Student: The target is a bacterial TfoX N-terminal domain-containing protein. Its site combines several strands with the loops around them, and the binder is a 67-residue minibinder with three helices.

Target sequence: MAKAPADKVALFDALVELFPDVERKGAGFPYTSANGNMFSILNENGTLALRLPVAERDAFLTRYDTTLNVAYGVVQKEYVVVPDALLANTDELREHFAVSVAYARSLRPKPTTRKKPAARKKPTTGQKPTTRKKPAG

Starting binder: QNQAERDMARLRRTLRRMLRDARRRFGGSNPELIELRRRLRTEPLNSTNDFYNLIYDVRDVPEDLLQ

Backbone model:
Amino acid sequence: MAKAPADKVALFDALVELFPDVERKGAGFPYTSANGNMFSILNENGTLALRLPVAERDAFLTRYDTTLNVAYGVVQKEYVVVPDALLANTDELREHFAVSVAYARSLRPKPTTRKKPAARKKPTTGQKPTTRKKPAG
Amino acid sequence: QNQAERDMARLRRTLRRMLRDARRRFGGSNPELIELRRRLRTEPLNSTNDFYNLIYDVRDVPEDLLQ
Repeated sequence: MAKAPADKVALFDALVELFPDVERKGAGFPYTSANGNMFSILNENGTLALRLPVAERDAFLTRYDTTLNVAYGVVQKEYVVVPDALLANTDELREHFAVSVAYARSLRPKPTTRKKPAARKKPTTGQKPTTRKKPAG
Repeated sequence: QNQAERDMARLRRTLRRMLRDARRRFGGSNPELIELRRRLRTEPLNSTNDFYNLIYDVRDVPEDLLQ
């Protein structure tokens, strides 16, 4: 099971905690969404990718001399790679994260399959309890 | 035939492979996978961002089930 490095996860979570209305998801691969629209991803190698509208994306790429993120062999045209030095500078990064949150919230809401998780791990084995079947919607 | 269409086709193949692999690992009756397959069938997927929304949700399902 692949996971992002713990120190990068801690920096990411400290940043996300400043924005209580975003949905933080992913046990091993943290990401965030707003109204079902994903806008940040902490990659396996500990690199944060951040979704920005085009003008802010272009300014970010120039200011921080960075690139667009690539995921699953495709350039994510709206996602910039956040340099490690900026990830470690929460005060500076929060300004860009706020732009990303506002952008994601401006998009058409999307459904999500995941509700907020229950507070605990599931201790039950794979055995099926005896229950009546219900149609799923 | 532009790059956006090729990129979406690539991501669709990736998503279908991920759902197939998850079904083999966790069974076809897993309710989160059933819902993700329904979303793939019914959502308008008009940009690569639409596919990423689904890909990362599928990716999270196997982690949740392993806890």

How do they meet?

Tutor: Every structure and outcome here is computed, and none is measured. Binder helix 3 lies across target strand residues Tyr31, Met38 and Ile41. Helix 1 meets the target loop from Tyr72 to Val74, and helix 2 meets another from Pro111 to Arg114. Each step makes replacements in the parent sequence, meaning the best binder so far.

Student: Can I order valine in place of Asn49, phenylalanine in place of Tyr56 and glutamine in place of Asp64 without losing binding?

Tutor: No, binding is predicted to drop. All three sit in helix 3. Val49 loses the hydrogen bond to target Glu78, Gln64 loses the salt bridge to target Arg114, and Phe56 keeps target Met38 and Ile41 but leaves Tyr31 and Tyr72. Any of these losses could contribute.

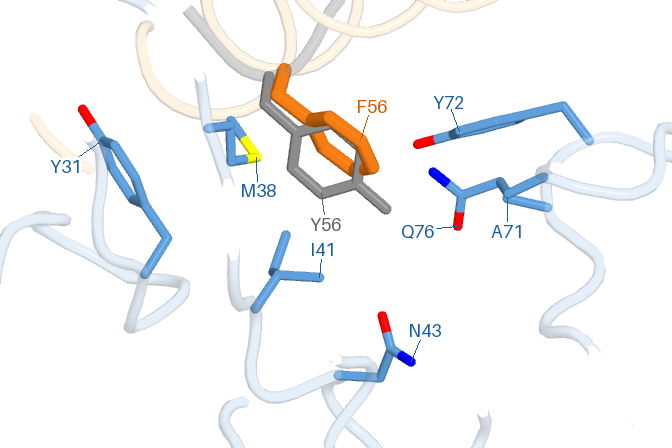
Phenylalanine in place of Tyr56, with the old side chain gray, the new one orange, and target residues including Tyr31, Met38 and Ile41 blue. These views use one predicted model apiece and draw its polar contacts as dashes; the text goes by what most predictions agree on, which may be fewer bonds.

Student: Tighter or looser with lysine in place of Glu35, phenylalanine in place of Leu36 and lysine in place of Arg39?

Tutor: Neither, really, in the prediction, so the parent sequence stays. On helix 2, Phe36 reaches target Arg114 as well as Thr113. Lys39 hydrogen-bonds to target Thr113, where arginine bonds to the backbone of target Pro111. These exchanges may roughly cancel.

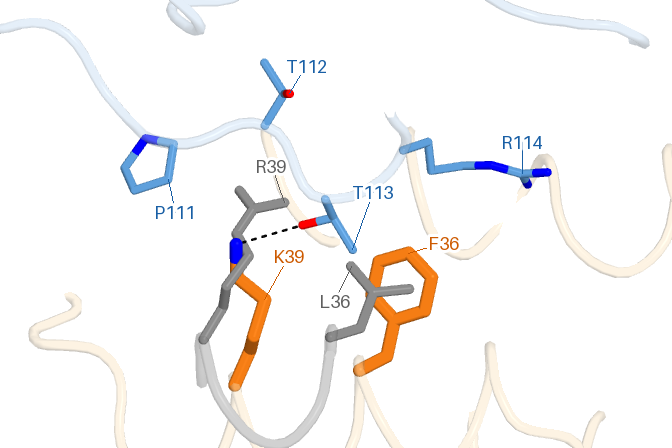
Lysine in place of Arg39 and phenylalanine in place of Leu36, with target Pro111 through Arg114.

Student: What does aspartate in place of Asn53 do to complex formation?

Tutor: Complex formation is predicted to be favoured, and Asp53 joins the parent sequence. This helix 3 residue keeps its hydrogen bond to the backbone of target Met38 and adds a salt bridge to target Lys110. Aspartate has nearly the shape of asparagine, so it probably supplies a useful charge without disturbing the fit.

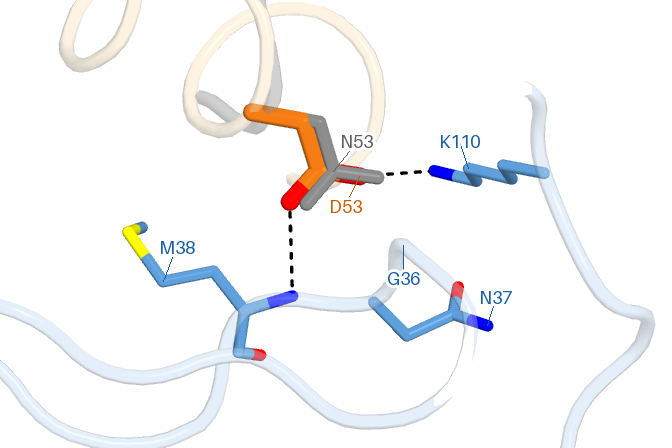
Aspartate in place of Asn53, with target Met38 and Lys110.

Student: Is it safe to order tyrosine in place of Leu11, phenylalanine in place of Asn49 and glutamate in place of Asp57?

Tutor: No, predicted binding falls sharply. Both rings gain contacts, Tyr11 around target Tyr72 and Gln76, and Phe49 with target Glu78 and Tyr79. But the binder shifts, Glu57 loses the hydrogen bond to target Tyr31, and binder Arg10 and Tyr52 lose theirs to the target loop backbone. The added bulk may push the binder out of register.

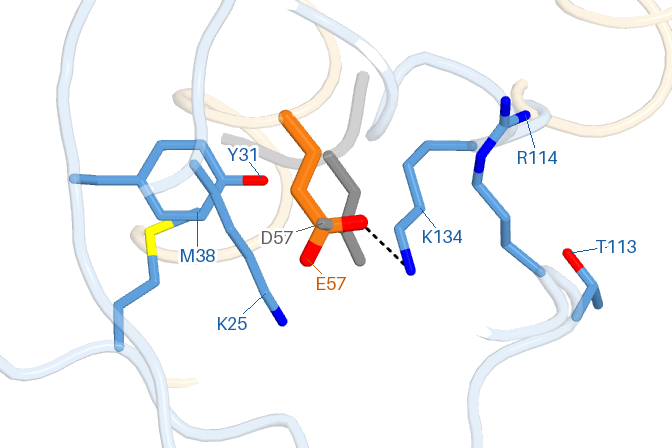
Glutamate in place of Asp57, with target Lys25, Tyr31 and Met38.

Student: Tighter or looser with only glutamate in place of Asp57?

Tutor: Looser, by prediction. The longer side chain leaves target Tyr31 for Thr112 and Thr113, while binder Asp60 loses its hydrogen bond to the backbone of target Ala27. The charge is unchanged, so reach seems to matter in this parent sequence.

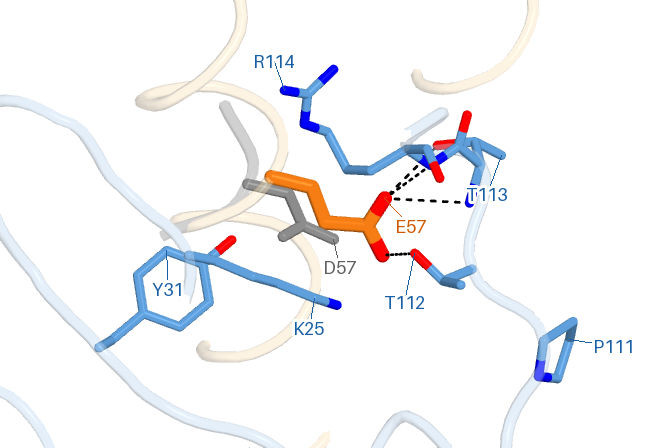
Glutamate in place of Asp57, with target Tyr31, Thr112 and Thr113.

Student: Predict how tryptophan in place of Thr14 affects complex formation.

Tutor: It is predicted to be strongly disfavoured. Thr14, in helix 1, rests against target Tyr72. Tryptophan does too, and even bonds to its backbone, but binder Tyr56 loses its backbone hydrogen bond to target Tyr31. A large ring here may disturb the neighbouring helix's fit.

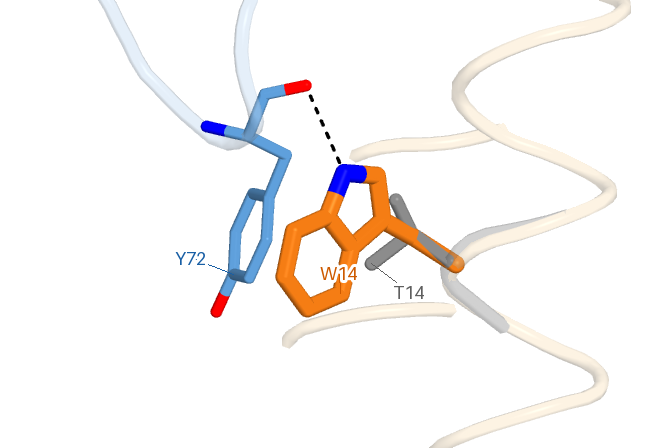
Tryptophan in place of Thr14 beside target Tyr72, with the old binder laid onto the new pose.

Student: Can I order alanine in place of Leu66 without worrying?

Tutor: Yes, binding is expected to hold steady. Neither residue, at the end of helix 3, makes lasting contact with the target, which probably explains the tolerance. The parent sequence keeps leucine.

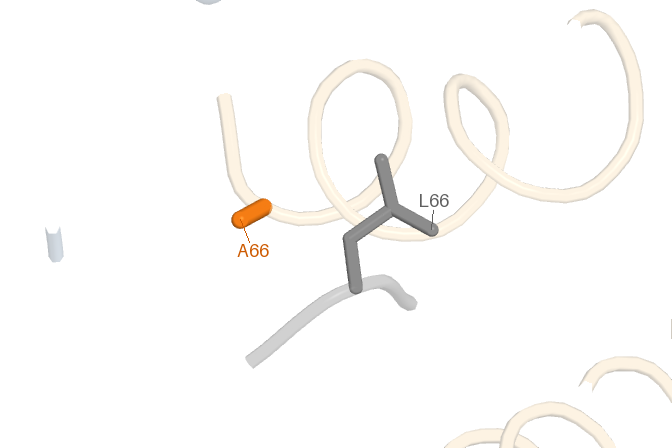
Alanine in place of Leu66, with the old binder laid onto the new pose and no target residue close enough to draw.

Student: Tighter or looser with leucine in place of Arg10, glutamine in place of Asp53 and tryptophan in place of Asp57?

Tutor: The prediction is looser. Leu10 only grazes the target loop and loses the hydrogen bond to its Tyr72 backbone. Gln53 gains contacts with target Gly36 and Asn37 but, being neutral, gives up the salt bridge to target Lys110. Trp57 trades target Tyr31 for Thr113. The blame cannot be assigned to any one replacement.

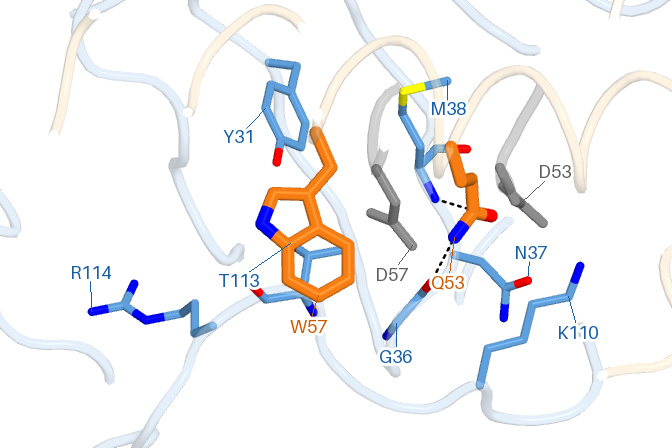
Glutamine in place of Asp53 and tryptophan in place of Asp57, with target Tyr31, Met38, Lys110 and Thr113.

Student: How does complex formation respond to valine in place of Pro62?

Tutor: It is predicted to be favoured, and Val62 is carried forward. Neither residue holds a contact with the target, but proline tends to disrupt helices, so removing it may let helix 3 settle. Nearby, binder Arg59 gains a hydrogen bond to target Tyr72, binder Glu63 gains one to the backbone of target Gly28, and binder Asp60 switches from target Ala27 to Gly26.

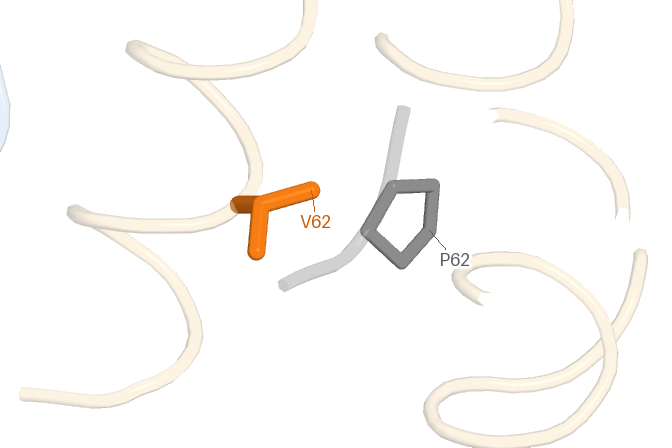
Valine in place of Pro62, with no target residue close enough to draw.

Student: Can I order arginine in place of Leu11 and keep binding?

Tutor: No, expect a large drop. Leucine packs against target Val74, which arginine hardly reaches. Binder Asp7 and Arg10 also lose that valine, and binder Thr14 comes away from target Tyr72. This small hydrophobic contact appears to anchor helix 1, a job poorly suited to a long, charged side chain.

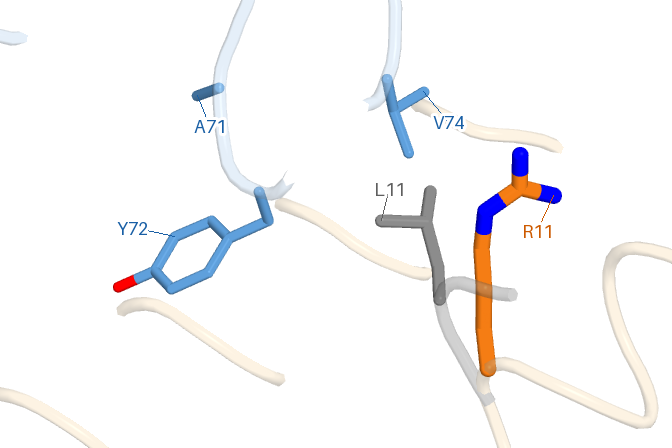
Arginine in place of Leu11, with target Ala71, Tyr72 and Val74.

Student: Tighter or looser with threonine in place of Asn46?

Tutor: Neither, as modelled. The position lies in the binder loop before helix 3, and neither side chain engages the target consistently. The parent sequence is unchanged.

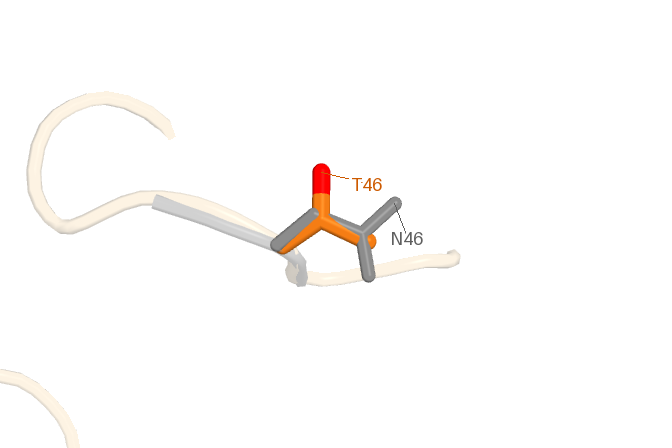
Threonine in place of Asn46, with no target residue close enough to draw.

Student: Predict the outcome of combining threonine in place of Asn46, phenylalanine in place of Tyr56 and glutamate in place of Asp57.

Tutor: Complex formation is predicted to be favoured, and all three enter the parent sequence. Phe56 loses the hydrogen bond to target Tyr31 but still packs against target Tyr31, Met38, Ile41 and Tyr72. Glu57 leaves target Tyr31 to lie along Thr112 to Arg114, bonding to that loop's backbone. Glutamate alone does worse in an earlier parent sequence, so its value may depend on its neighbours, perhaps binder Phe56 or Val62. The gain belongs to the combination.

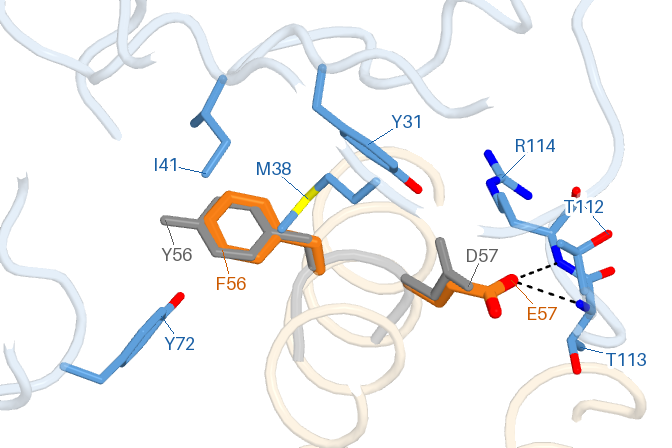
Phenylalanine in place of Tyr56 and glutamate in place of Asp57, with target Tyr31, Met38, Thr113 and Arg114.

Student: Is alanine in place of Glu43 safe to order?

Tutor: No, binding is expected to weaken. This binder loop residue only brushes target Pro111, and alanine loses even that, while binder Glu57 stops packing against target Arg114. The acid may help attract this positively charged stretch of the target, though its direct contact explains little.

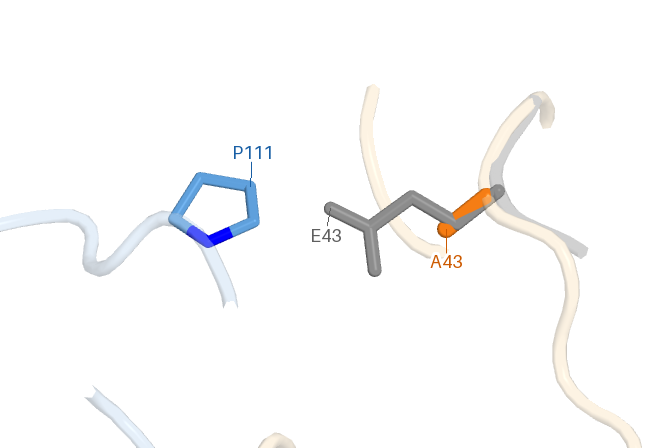
Alanine in place of Glu43, with target Pro111.

Student: Tighter or looser with tyrosine in place of Asp60?

Tutor: Predicted binding is about the same, so aspartate stays. Tyrosine gives up the salt bridge to target Arg114 and the hydrogen bond to target Gly26, but lies against both, along with target Lys25 and Tyr31. Broader packing may compensate for the polar losses.

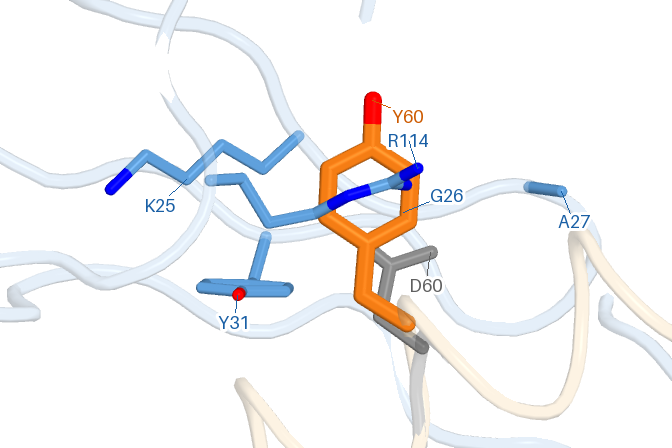
Tyrosine in place of Asp60, with target Lys25, Gly26, Tyr31 and Arg114.

Student: What happens to complex formation with phenylalanine in place of Leu40, tryptophan in place of Tyr52 and tyrosine in place of Phe56?

Tutor: It is predicted to be essentially unaffected, and none is kept. Position 40, in helix 2, has no stable target contact either way. Trp52, in helix 3, loses hydrogen bonds to the backbone of target Ala71 and Val74 but adds packing against target Val75, possibly an even trade. Tyr56 keeps its packing except with target Tyr31.

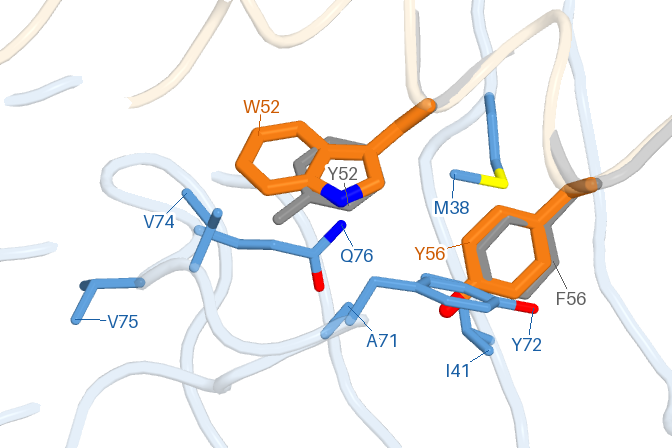
Tryptophan in place of Tyr52 and tyrosine in place of Phe56, with target Met38, Ala71, Val74 and Val75.

Student: Can I order glutamine in place of Asn49 without losing binding?

Tutor: No, the prediction is weaker binding. Glutamine still touches target Arg51 and adds Tyr79, but loses the hydrogen bond to target Glu78. The shorter amide probably has the better reach for that bond.

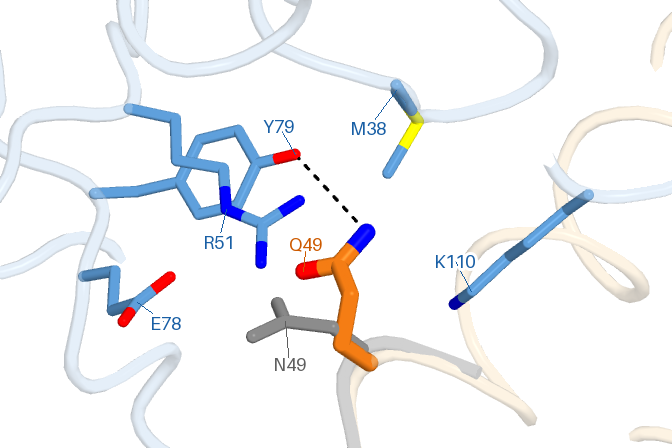
Glutamine in place of Asn49, with target Arg51, Glu78 and Tyr79.

Student: Tighter or looser with leucine in place of Glu35?

Tutor: Looser, as computed. Both residues pack against target Thr113 from helix 2, so the local contacts do not explain it. Losing a negative charge near the target's basic loop is one possibility.

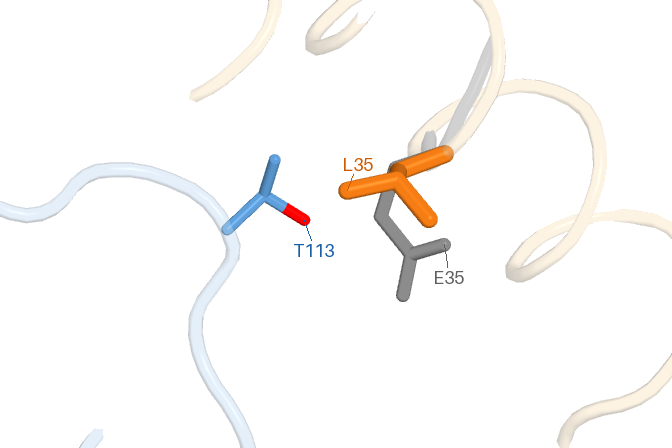
Leucine in place of Glu35, with target Thr113.

Student: Predict complex formation with phenylalanine in place of Thr14.

Tutor: It is predicted to be disfavoured. The ring touches target Tyr72 as threonine does, but binder Phe56 loses its own contact with that tyrosine. As with tryptophan, bulk at position 14 seems to interfere with position 56.

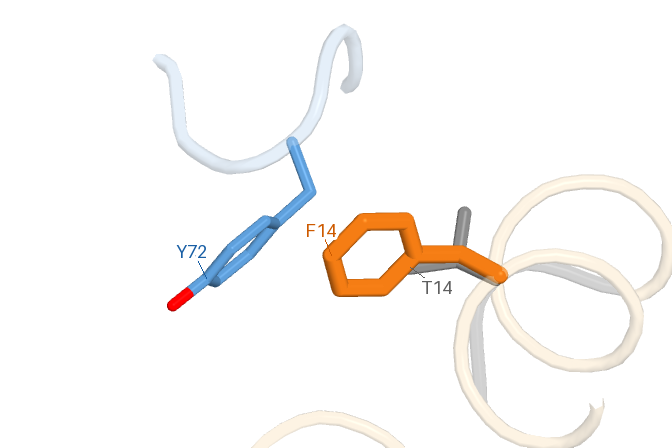
Phenylalanine in place of Thr14, with target Tyr72.

Student: Can I safely order valine in place of Phe56?

Tutor: Yes, predicted binding holds steady, though the parent sequence keeps phenylalanine. Valine loses target Tyr72 but still covers Tyr31, Met38 and Ile41. Binder Tyr52 exchanges its bonds to the loop backbone for contacts with target Met38, Asn69 and Tyr79, which may make up for the smaller side chain.

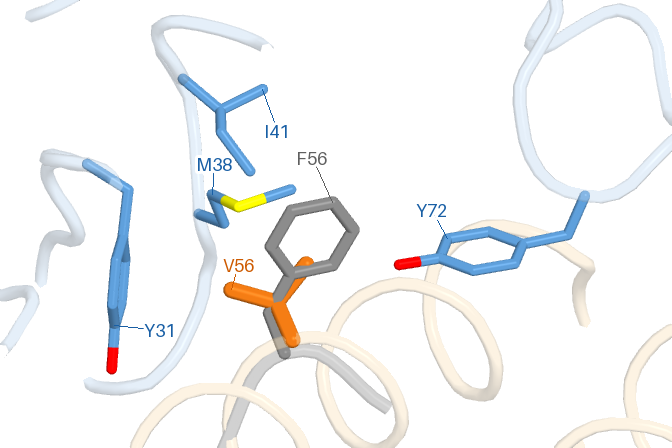
Valine in place of Phe56, with target Tyr31, Met38, Ile41 and Tyr72.

Student: Which design is best overall?

Tutor: The one carrying Thr46, Asp53, Phe56, Glu57 and Val62. It is predicted to bind far better than the start, with a confidently modelled interface.

Its sequence: QNQAERDMARLRRTLRRMLRDARRRFGGSNPELIELRRRLRTEPLTSTNDFYDLIFEVRDVVEDLLQ

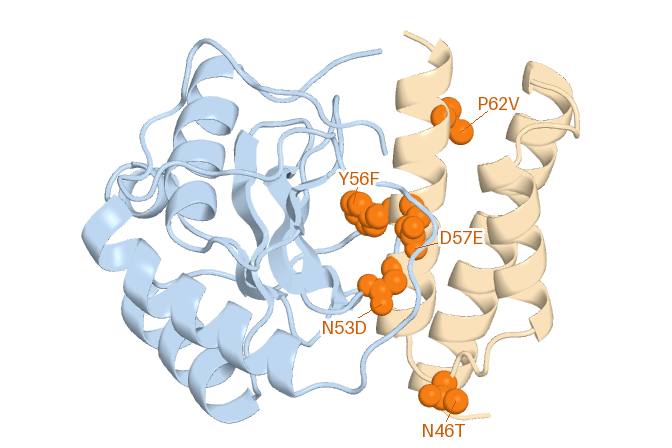
The whole final complex, with the target pale blue, the binder pale orange and side chains that differ from the start as orange spheres.

Student: What does this target want from a binder?

Tutor: The predictions favour a helix 3 without proline at 62, presenting a hydrophobic residue at 56 to target Tyr31, Met38 and Ile41. That residue need not be aromatic. Around it, they favour binder Asn49 for target Glu78, an aromatic residue at 52 against the target's Val74 loop, and binder Asp53 for target Lys110. Binder Glu57 is favoured only in combination, alongside Thr46, Phe56 and Val62.

On helix 1, they favour leucine at 11 against target Val74 and a small residue such as threonine at 14 beside target Tyr72. Acids facing the target's basic loop, including binder Glu35 and Glu43, are generally worth keeping, although position 60 tolerates tyrosine. They argue against arginine at 11, large rings at 14 and a longer amide at 49.